Interviewer: The target is a bacterial DUF4258 domain-containing protein: MKVIIHPHARERMTERGATTGEVEGAIMAGEQFPARLGRSGFRRNFPFEGTWRGRSYSIKQVEVYAVSEGDAWVVVTVIVKYF

The starting binder is an antibody Fv: VH: QVQLVQSGAEVKKPGASVKVSCKASGYTSKNYEVNWMRQAPGQGLEWMGWISSYRGEMTYADKFQGRVTFTLDTSISTAYMELSRLRSDDTAVYYCARWPDVRGRNVQPTLIWGQGTLVTVSS VL: DVVMTQSPLSLPVTLGQPASISCRSSQSLDDIFIDIFVHWYLQKPGQSPQLLIYLDDFRASGVPDRFSGSGSGTDFTLKISRVEAEDVGVYYCMQSTDTTDTFGQGTKLEIK

Predicted starting complex, target first:
């Protein structure tokens, strides 16, 4: 199983604070759910010790949206939520 | 081979409601997304919204909010769109389109459209 | 109200020549949770629309490689490297977000 990150998704990862390890971790061990437009969604919570936009949070939830291509997941976008 | 079969053409008076059905044949996916679109004569495509079999998620396009209802009957693989308080400018061909469940290996998304249902609203 | 603006609306093309269709979204990008993707459909005369390109630049199954999509942000383009007779019809772009979709007005491609 391979994970390929589309350039759009890399831009979103930088903007929203997701790492490659978190994206791969969501795909490998997260909750999988069907998403819009024939995509597969993957969701996982990660411990977070820090601030985002000036506020402290303890949990970072990473949602990964991917399409299946051959033996790979091609990540098209990510959403990050802080709790 | 998957096909979406829609209910037949309907003629309605202003103020009435219409319910269009969309049945998937030859396909048994548990998780799927159904989109609804329409196309008035000589006009372009207009998205009406979508509904998912997963956790009942749905969104109605703003233009139709309050007049349209989507439902699913998963036991017979059928989606429904009901549009109420019909006006003459609701005359259109109504389409359903379905994304397959892409869980698992080596499946590329293929959007499958129903044949369309002409709804005519006239006095 | 999000609007997708297609250009041109009418596109006469000589067989074998390239064609290009553009779409621009009025969607604001100030909200960092908004992702815009564009899909391209072809509606041939008398037929239901068919998907050509999804998620900006992925080609749908069975679509010839003379069709390509590109773009980002709010500006997107469909290109046909060499127009063939079976390419006649109305092309629609559709913007999608995680919740909503919006079609462009359509571009009628004809052989001149």
């Amino acid at each position: 199983m391979k994970v390929i990150i589309h350039p759009h998704a890399r831009e979103r990862m930088t903007e929203r604070g997701a790492t490659t390890g978190e994206v791969e971790g969501a795909i490998m061990a997260g909750e999988q759910f069907p998403a819009r437009l024939g995509r597969s969604g993957f969701r996982r919570n990660f411990p977070f010790e820090g601030t985002w936009r000036g506020r402290s949070y303890s949990i970072k939830q990473v949602e990964v949206y991917a399409v299946s291509e051959g033996d790979a997941w091609v990540v098209v976008t990510v959403i990050v939520k802080y709790f | 081979q998957v096909q979406l079969v829609q209910s037949g053409a309907e003629v309605k008076k202003p103020g009435a409601s219409v319910k269009v059905s969309c049945k998937a044949s030859g396909y048994t996916s548990k998780n799927y997304e159904v989109n609804w679109m329409r196309q008035a004569p000589g006009q372009g495509l207009e998205w009406m919204g979508w509904i998912s079999s997963y956790r009942g998620e749905m969104t109605y396009a703003d233009k139709f909010q309050g007049r349209v209802t989507f439902t699913l009957d998963t036991s017979i693989s059928t989606a429904y769109m009901e549009l109420s308080r019909l006006r003459s400018d609701d005359t259109a061909v109504y389409y359903c389109a379905r994304w397959p469940d892409v869980r698992g290996r080596n499946v590329q998304p293929t959007l499958i459209w129903g044949q369309g249902t002409l709804v005519t609203v006239s006095s | 109200d999000v609007v997708m603006t297609q250009s041109p609306l009418s596109l006469p093309v000589t067989l074998g020549q390239p064609a290009s269709i553009s779409c621009r979204s009025s969607q604001s990008l100030d909200d960092i949770f908004i992702d815009i993707f564009v899909h391209w459909y072809l509606q041939k005369p008398g037929q239901s629309p068919q998907l050509l390109i999804y998620l900006d630049d992925f080609r749908a199954s069975g679509v010839p490689d003379r069709f390509s999509g590109s773009g980002s942000g709010t500006d997107f383009t469909l290109k046909i490297s060499r127009v063939e007779a079976e390419d006649v019809g109305v092309y629609y772009c559709m913007q999608s977000t995680d919740t909503t979709d919006t079609f462009g007005q359509g571009t009628k491609l004809e052989i001149k």

Where do they meet?

Designer: The target offers strand residues Pro34, Arg36 and Val76, a loop at Leu37 and Gly38, and helical Arg12 and Arg16. Binder residues carry VH or VL, numbered sequentially along each chain; unlabelled residues are the target's. All structures and binding effects here are computed, not measured.

Interviewer: What does VL p.Leu55Arg + VL p.Thr97Asn do?

Designer: Predicted binding is much weaker. VL Leu55 rests against Arg39 and Val76, while VL Thr97 grazes Arg36. The variant has no reliable pose, so explanations are inferences, but the new arginine may repel Arg39.

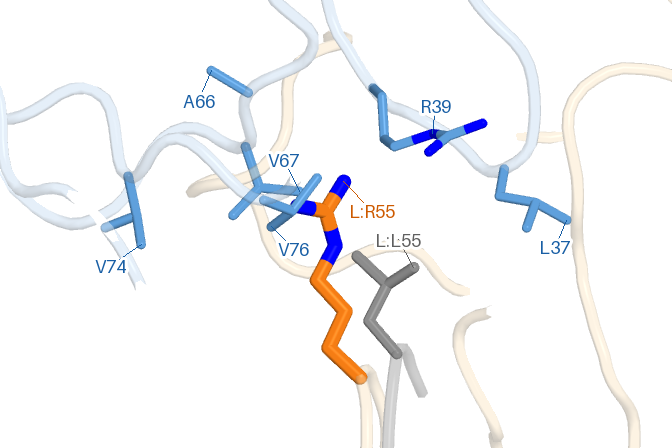
VL p.Leu55Arg near Arg39 and Val76, with the old side chain gray, the new orange and target residues blue. Throughout, dashed lines are the polar contacts of just the one model drawn; a bond that most other predictions lack is treated as absent in the text.

Interviewer: And VH p.Gln108His + VL p.Asp101Tyr?

Designer: It is a far poorer predicted binder than the template, our best design so far. VH Gln108 hydrogen-bonds to Glu69, and VL Asp101 forms a salt bridge with Arg36. The new contacts are uncertain, but neutral tyrosine cannot keep that bridge.

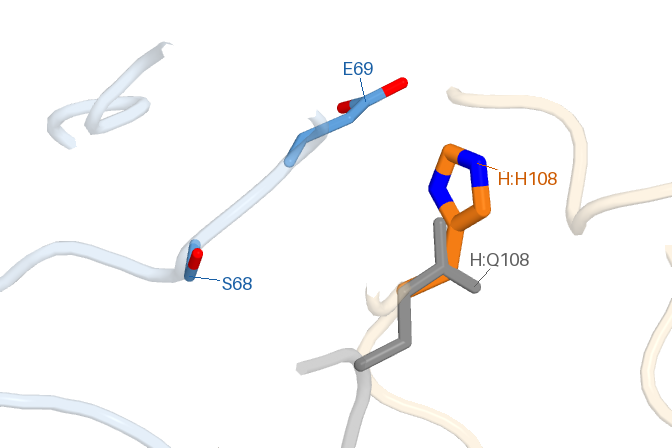
VH p.Gln108His beside Ser68 and Glu69.

Interviewer: What about VH p.Asn106Tyr + VL p.Asp35Glu?

Designer: Predicted binding weakens sharply. VH Asn106 contacts Ser68 and Gly70; VL Asp35 pairs with Arg12 and Arg16 and hydrogen-bonds to Thr77. No clear pose emerges. Glutamate keeps the charge but may overreach, or tyrosine may crowd the loop.

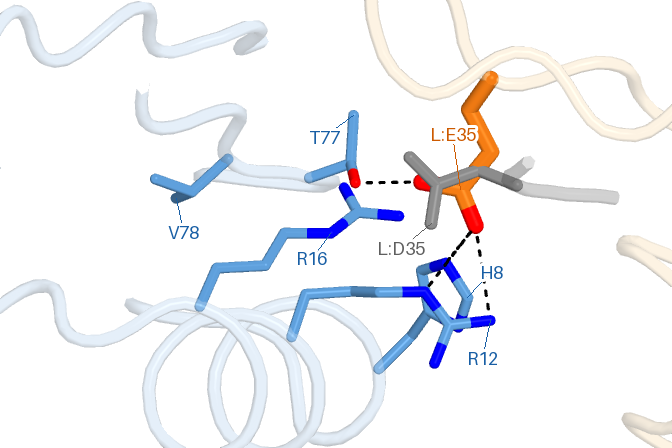
VL p.Asp35Glu with Arg12, Arg16 and Thr77.

Interviewer: How does VH p.Trp99Tyr + VL p.Phe58Leu fare?

Designer: It is a poorer predicted binder. VH Trp99 covers Leu37 and Gly38, and VL Phe58 covers His6, Val74 and Val76. Both replacements are smaller and may bury less surface, though their placement is unresolved.

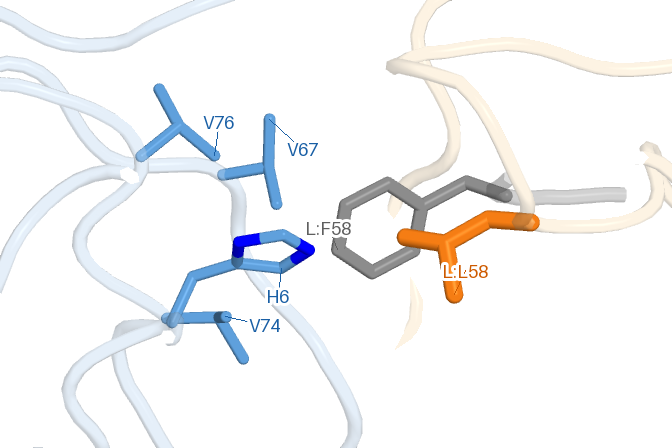
VL p.Phe58Leu near His6, Val74 and Val76.

Interviewer: And VH p.Asn106Gly + VL p.Ser96Phe?

Designer: Binding is predicted to be far weaker, with no dependable pose. Glycine removes the side chain beside Gly70 and may loosen CDR-H3. VL Ser96 only brushes Leu37, but that need not mean a ring fits there.

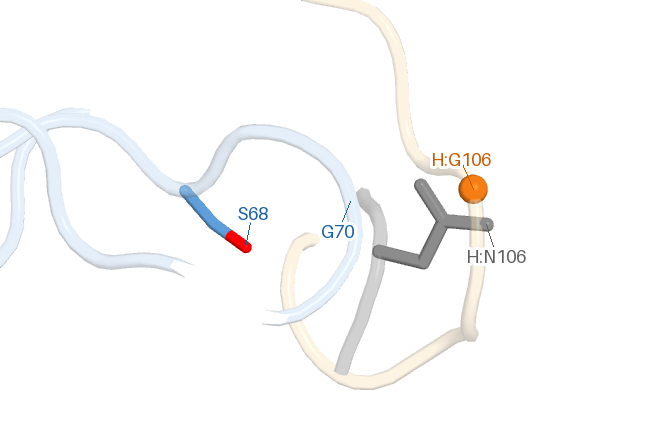
VH p.Asn106Gly beside Ser68 and Gly70.

Interviewer: What happens with VL p.Asp35Ser + VL p.Ser96Arg?

Designer: This is a much poorer predicted binder. Serine removes the acid facing Arg12 and Arg16, while arginine adds positive charge near an arginine-rich surface. Charge mismatch is plausible, although the geometry is uncertain.

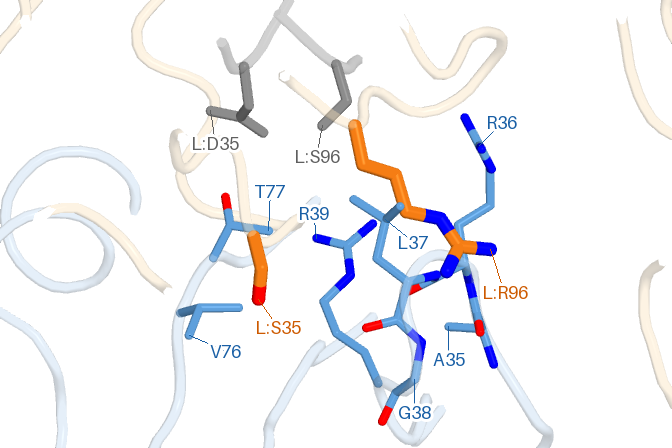
VL p.Asp35Ser + VL p.Ser96Arg with Arg36, Leu37 and Thr77.

Interviewer: And VH p.Tyr54Ile + VH p.Arg103Pro?

Designer: Predicted binding is stronger, and this becomes the template. VH Ile54 keeps tyrosine's contact with Pro34 but loses Phe33. VH Pro103 nestles against Gln32, which arginine hardly reaches. Elsewhere, VL Phe58 gains Glu69, while VH Arg55 loses its salt bridge to Glu31 and VH Val102 leaves Gly38 and Arg39. Proline may steady CDR-H3, but neither substitution is isolated.

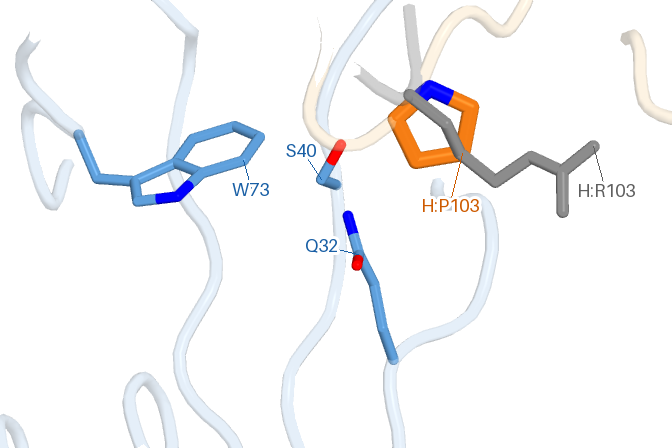
VH p.Arg103Pro near Gln32, Ser40 and Trp73.

Interviewer: On that template, what does VH p.Asn106Thr + VL p.Asp57Ser do?

Designer: It greatly weakens predicted binding. In the template, VH Asn106 touches Gly70 and VL Asp57 hydrogen-bonds to His6. The variant cannot be placed reliably; serine may fall short of His6, or branched threonine may strain the loop.

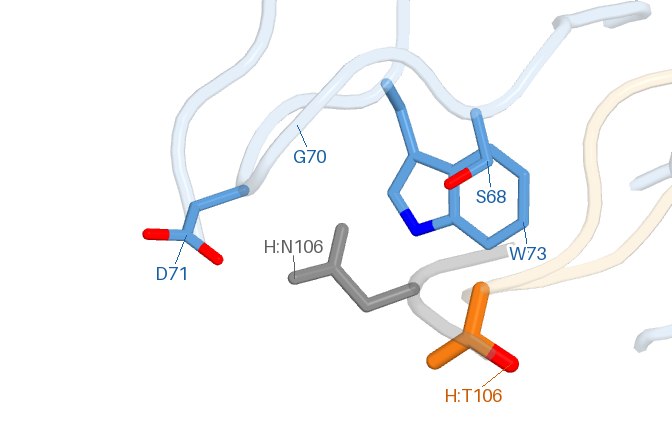
VH p.Asn106Thr beside Ser68, Gly70 and Asp71.

Interviewer: What about VH p.Asn35Asp + VL p.Thr99Trp?

Designer: Predicted binding is about the same, so the template stays. VH Asp35 turns a hydrogen bond with Arg36 into a salt bridge, and VL Trp99, like threonine, only skims Arg36. That arginine already has two acidic partners, so a third may add little.

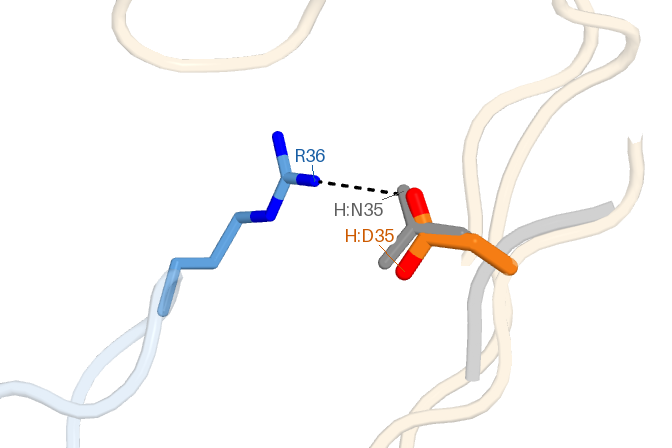
VH p.Asn35Asp with Arg36.

Interviewer: And VL p.Phe58Ile + VL p.Thr97Asn?

Designer: The variant is a far poorer predicted binder, with no settled pose. VL Phe58 now spans His6, Val67, Glu69, Val74 and Val76, and VL Thr97 makes a backbone hydrogen bond with Arg36. Isoleucine, like leucine, may be unable to replace a broad ring, though VL Asn97 also recurs in weaker predictions.

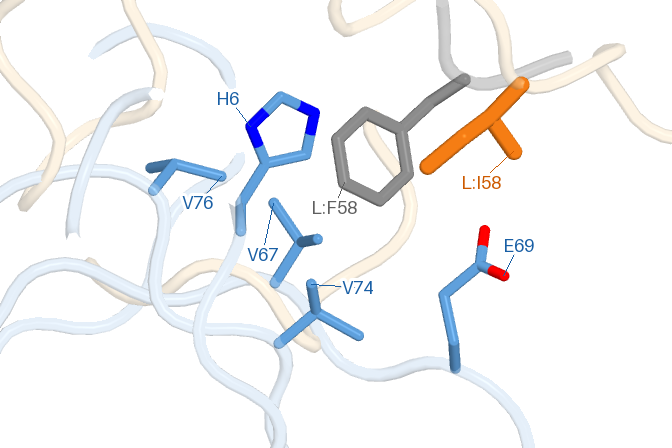
VL p.Phe58Ile near His6, Val67 and Val74.

Interviewer: How about VH p.Trp99Tyr + VL p.Ile34Glu?

Designer: Modelled binding is much weaker. VH Trp99 lies against Leu37, while VL Ile34 scarcely meets Arg16. An acid near Arg16 sounds attractive, but no trustworthy pose supports that pairing. Reduced coverage of Leu37 may contribute.

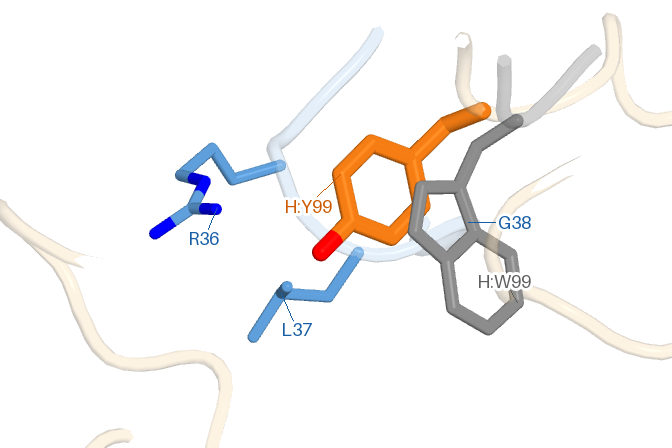
VH p.Trp99Tyr beside Arg36, Leu37 and Gly38.

Interviewer: And VH p.Asn35Glu + VL p.Asp57His?

Designer: Predicted binding falls steeply. The original residues hydrogen-bond to Arg36 and His6 respectively; the new contacts are unresolved. Since VH Asp35 is tolerated, glutamate's length or a disturbed His6 bond seems likelier than the added acid's charge.

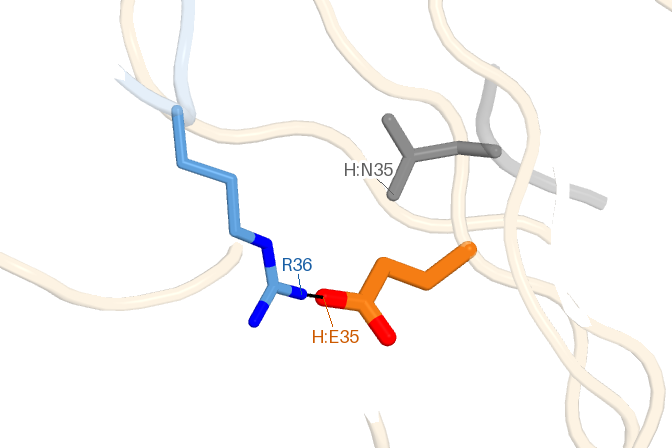
VH p.Asn35Glu near Arg36.

Interviewer: What does VH p.Ile54Tyr + VH p.Arg105Pro give?

Designer: A far better predicted binder, which becomes the template. The restored VH Tyr54 covers Phe33 as well as Pro34. VH Pro105 keeps arginine's backbone hydrogen bond to Ser68 and adds packing against Asp71, Ala72 and Trp73, although VL Phe33 loses a backbone bond to Arg16. Proline's ring may both fill space and stiffen the loop, and tyrosine may help too.

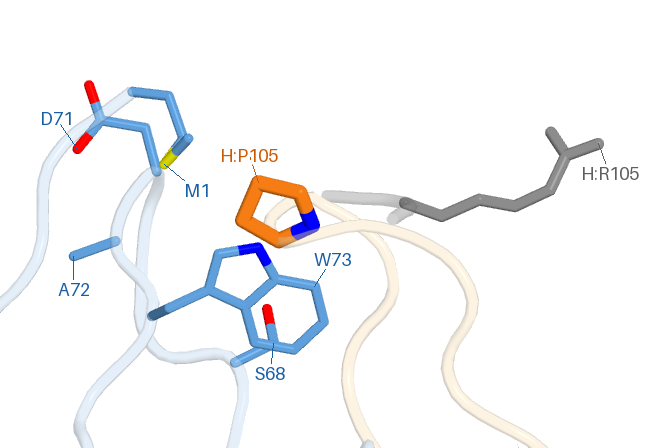
VH p.Arg105Pro with Ser68, Asp71, Ala72 and Trp73.

Interviewer: From there, what about VH p.Asn35Phe + VL p.Asp101Glu?

Designer: Binding is expected to be much weaker. Both original residues hold Arg36. Phenylalanine cannot supply asparagine's hydrogen bond, and a longer acid may misalign the salt bridge, though no firm pose shows this.

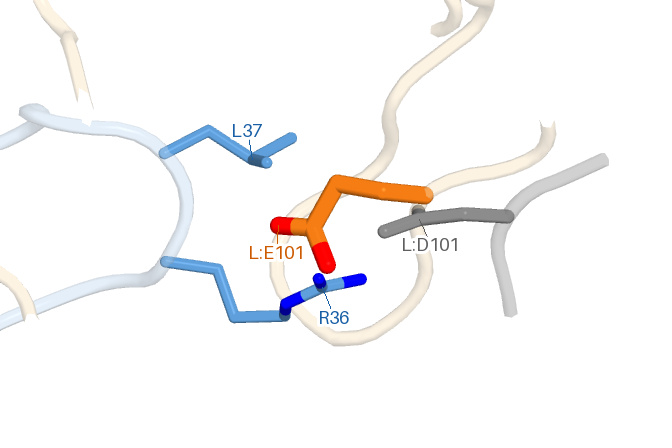
VL p.Asp101Glu beside Arg36 and Leu37.

Interviewer: And VH p.Asp101Asn + VH p.Gly104Ser?

Designer: Predicted binding is essentially unchanged, and neither is kept. VH Asn101 sits more closely against Pro34 than aspartate does. VH Ser104, like glycine, just brushes Gln32, Ser68 and Trp73. These peripheral positions seem to accept small changes.

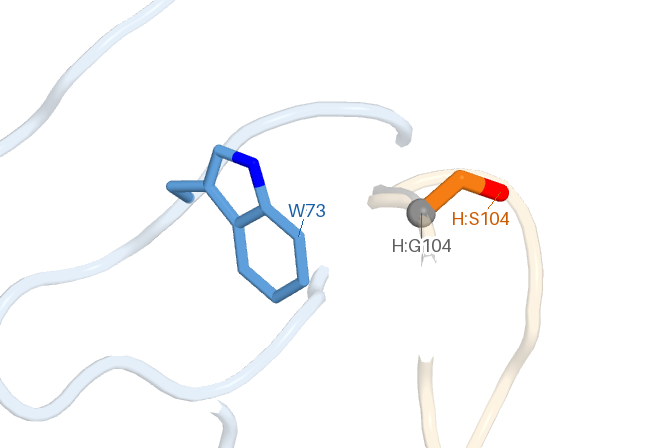
VH p.Gly104Ser near Trp73.

Interviewer: What happens with VH p.Tyr54Arg + VH p.Trp99Tyr?

Designer: It is a much poorer predicted binder, with uncertain placement. The template's rings cover Phe33, Pro34, Leu37 and Gly38, and flexible, charged arginine may pack less well. All three variants with VH Tyr99 fare worse, suggesting tryptophan matters, though each carries another substitution.

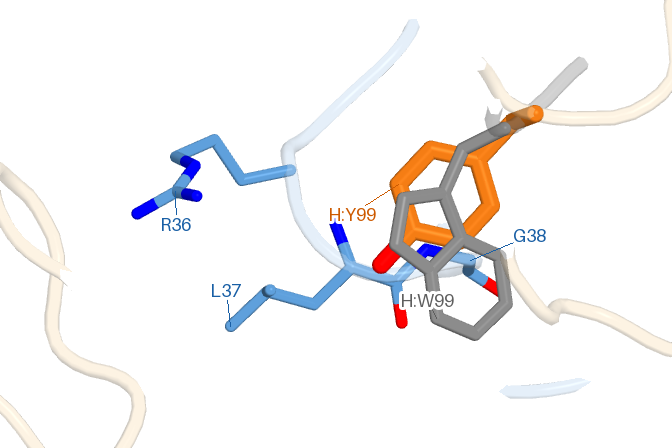
VH p.Trp99Tyr with Arg36, Leu37 and Gly38.

Interviewer: How does VH p.Glu33Trp + VH p.Pro105Tyr fare?

Designer: Predicted binding is far weaker, and the pose shifts. VH Trp33 lies along Pro34, Ala35 and Arg36 but gives up glutamate's salt bridge to Arg36 and hydrogen bond to the Leu37 backbone. VH Tyr105 holds none of proline's contacts, and VH Asn35 loses its bond to Arg36. The new packing apparently cannot repay these losses.

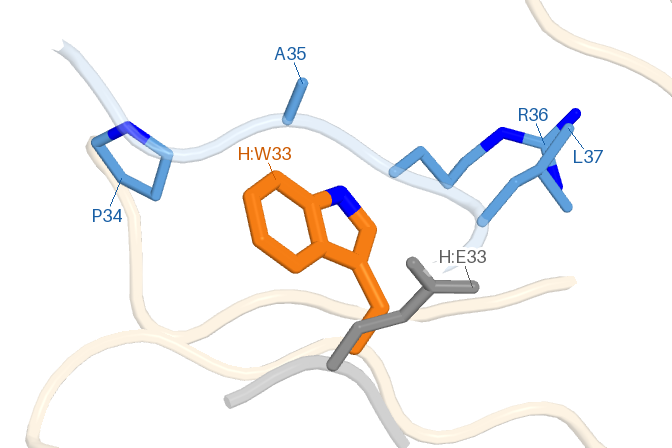
VH p.Glu33Trp beside Pro34, Ala35, Arg36 and Leu37.

Interviewer: And VL p.Ile34Gln + VL p.Asp35Tyr?

Designer: That makes a far poorer predicted binder. VL Ile34 only grazes Arg16, but VL Asp35 pairs with it and hydrogen-bonds to His8 and Thr77. No convincing pose emerges; bulky, neutral tyrosine probably disrupts this polar network.

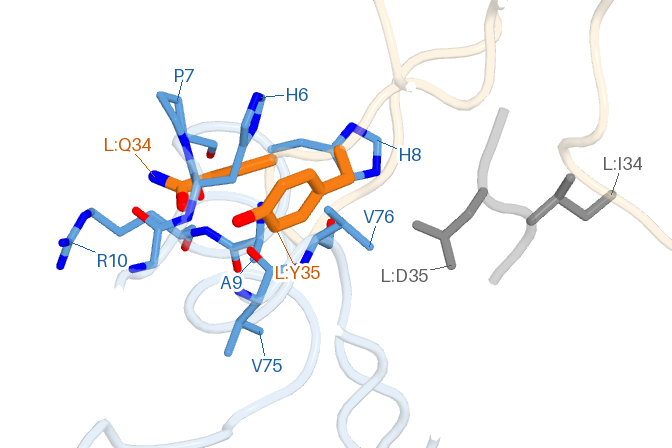
VL p.Ile34Gln + VL p.Asp35Tyr near His6, His8 and Val76.

Interviewer: Which design is best overall?

Designer: The one carrying VH p.Arg103Pro + VH p.Arg105Pro, with VH Tyr54 restored, whose predicted binding is far stronger than the start's: VH: QVQLVQSGAEVKKPGASVKVSCKASGYTSKNYEVNWMRQAPGQGLEWMGWISSYRGEMTYADKFQGRVTFTLDTSISTAYMELSRLRSDDTAVYYCARWPDVPGPNVQPTLIWGQGTLVTVSS VL: DVVMTQSPLSLPVTLGQPASISCRSSQSLDDIFIDIFVHWYLQKPGQSPQLLIYLDDFRASGVPDRFSGSGSGTDFTLKISRVEAEDVGVYYCMQSTDTTDTFGQGTKLEIK

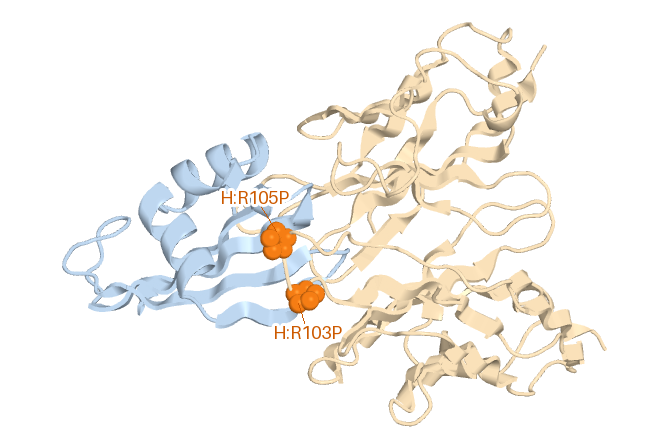
The whole final complex, target pale blue and binder pale orange, with side chains that differ from the start as orange spheres.

Interviewer: So what does this target want from a binder?

Designer: The predictions favor closely fitted acidic and polar partners for its arginines: VH Glu33, VH Asn35 and VL Asp101 around Arg36, and VL Asp35 at Arg16, plus VL Asp57 at His6. They favor broad rings for packing: VH Tyr54 on Phe33 and Pro34, VH Trp99 on Leu37 and Gly38, and VL Phe58 on the valines, with nonpolar VL Leu55 nearby. In CDR-H3, they prefer the pair VH Pro103 and VH Pro105 to arginines.

Because substitutions come in pairs, individual causes remain inferences. Still, the predictions argue against adding positive charge near the target's arginines, lengthening the fitted aspartates, shrinking the rings, or trading polar anchors for bulky aromatics.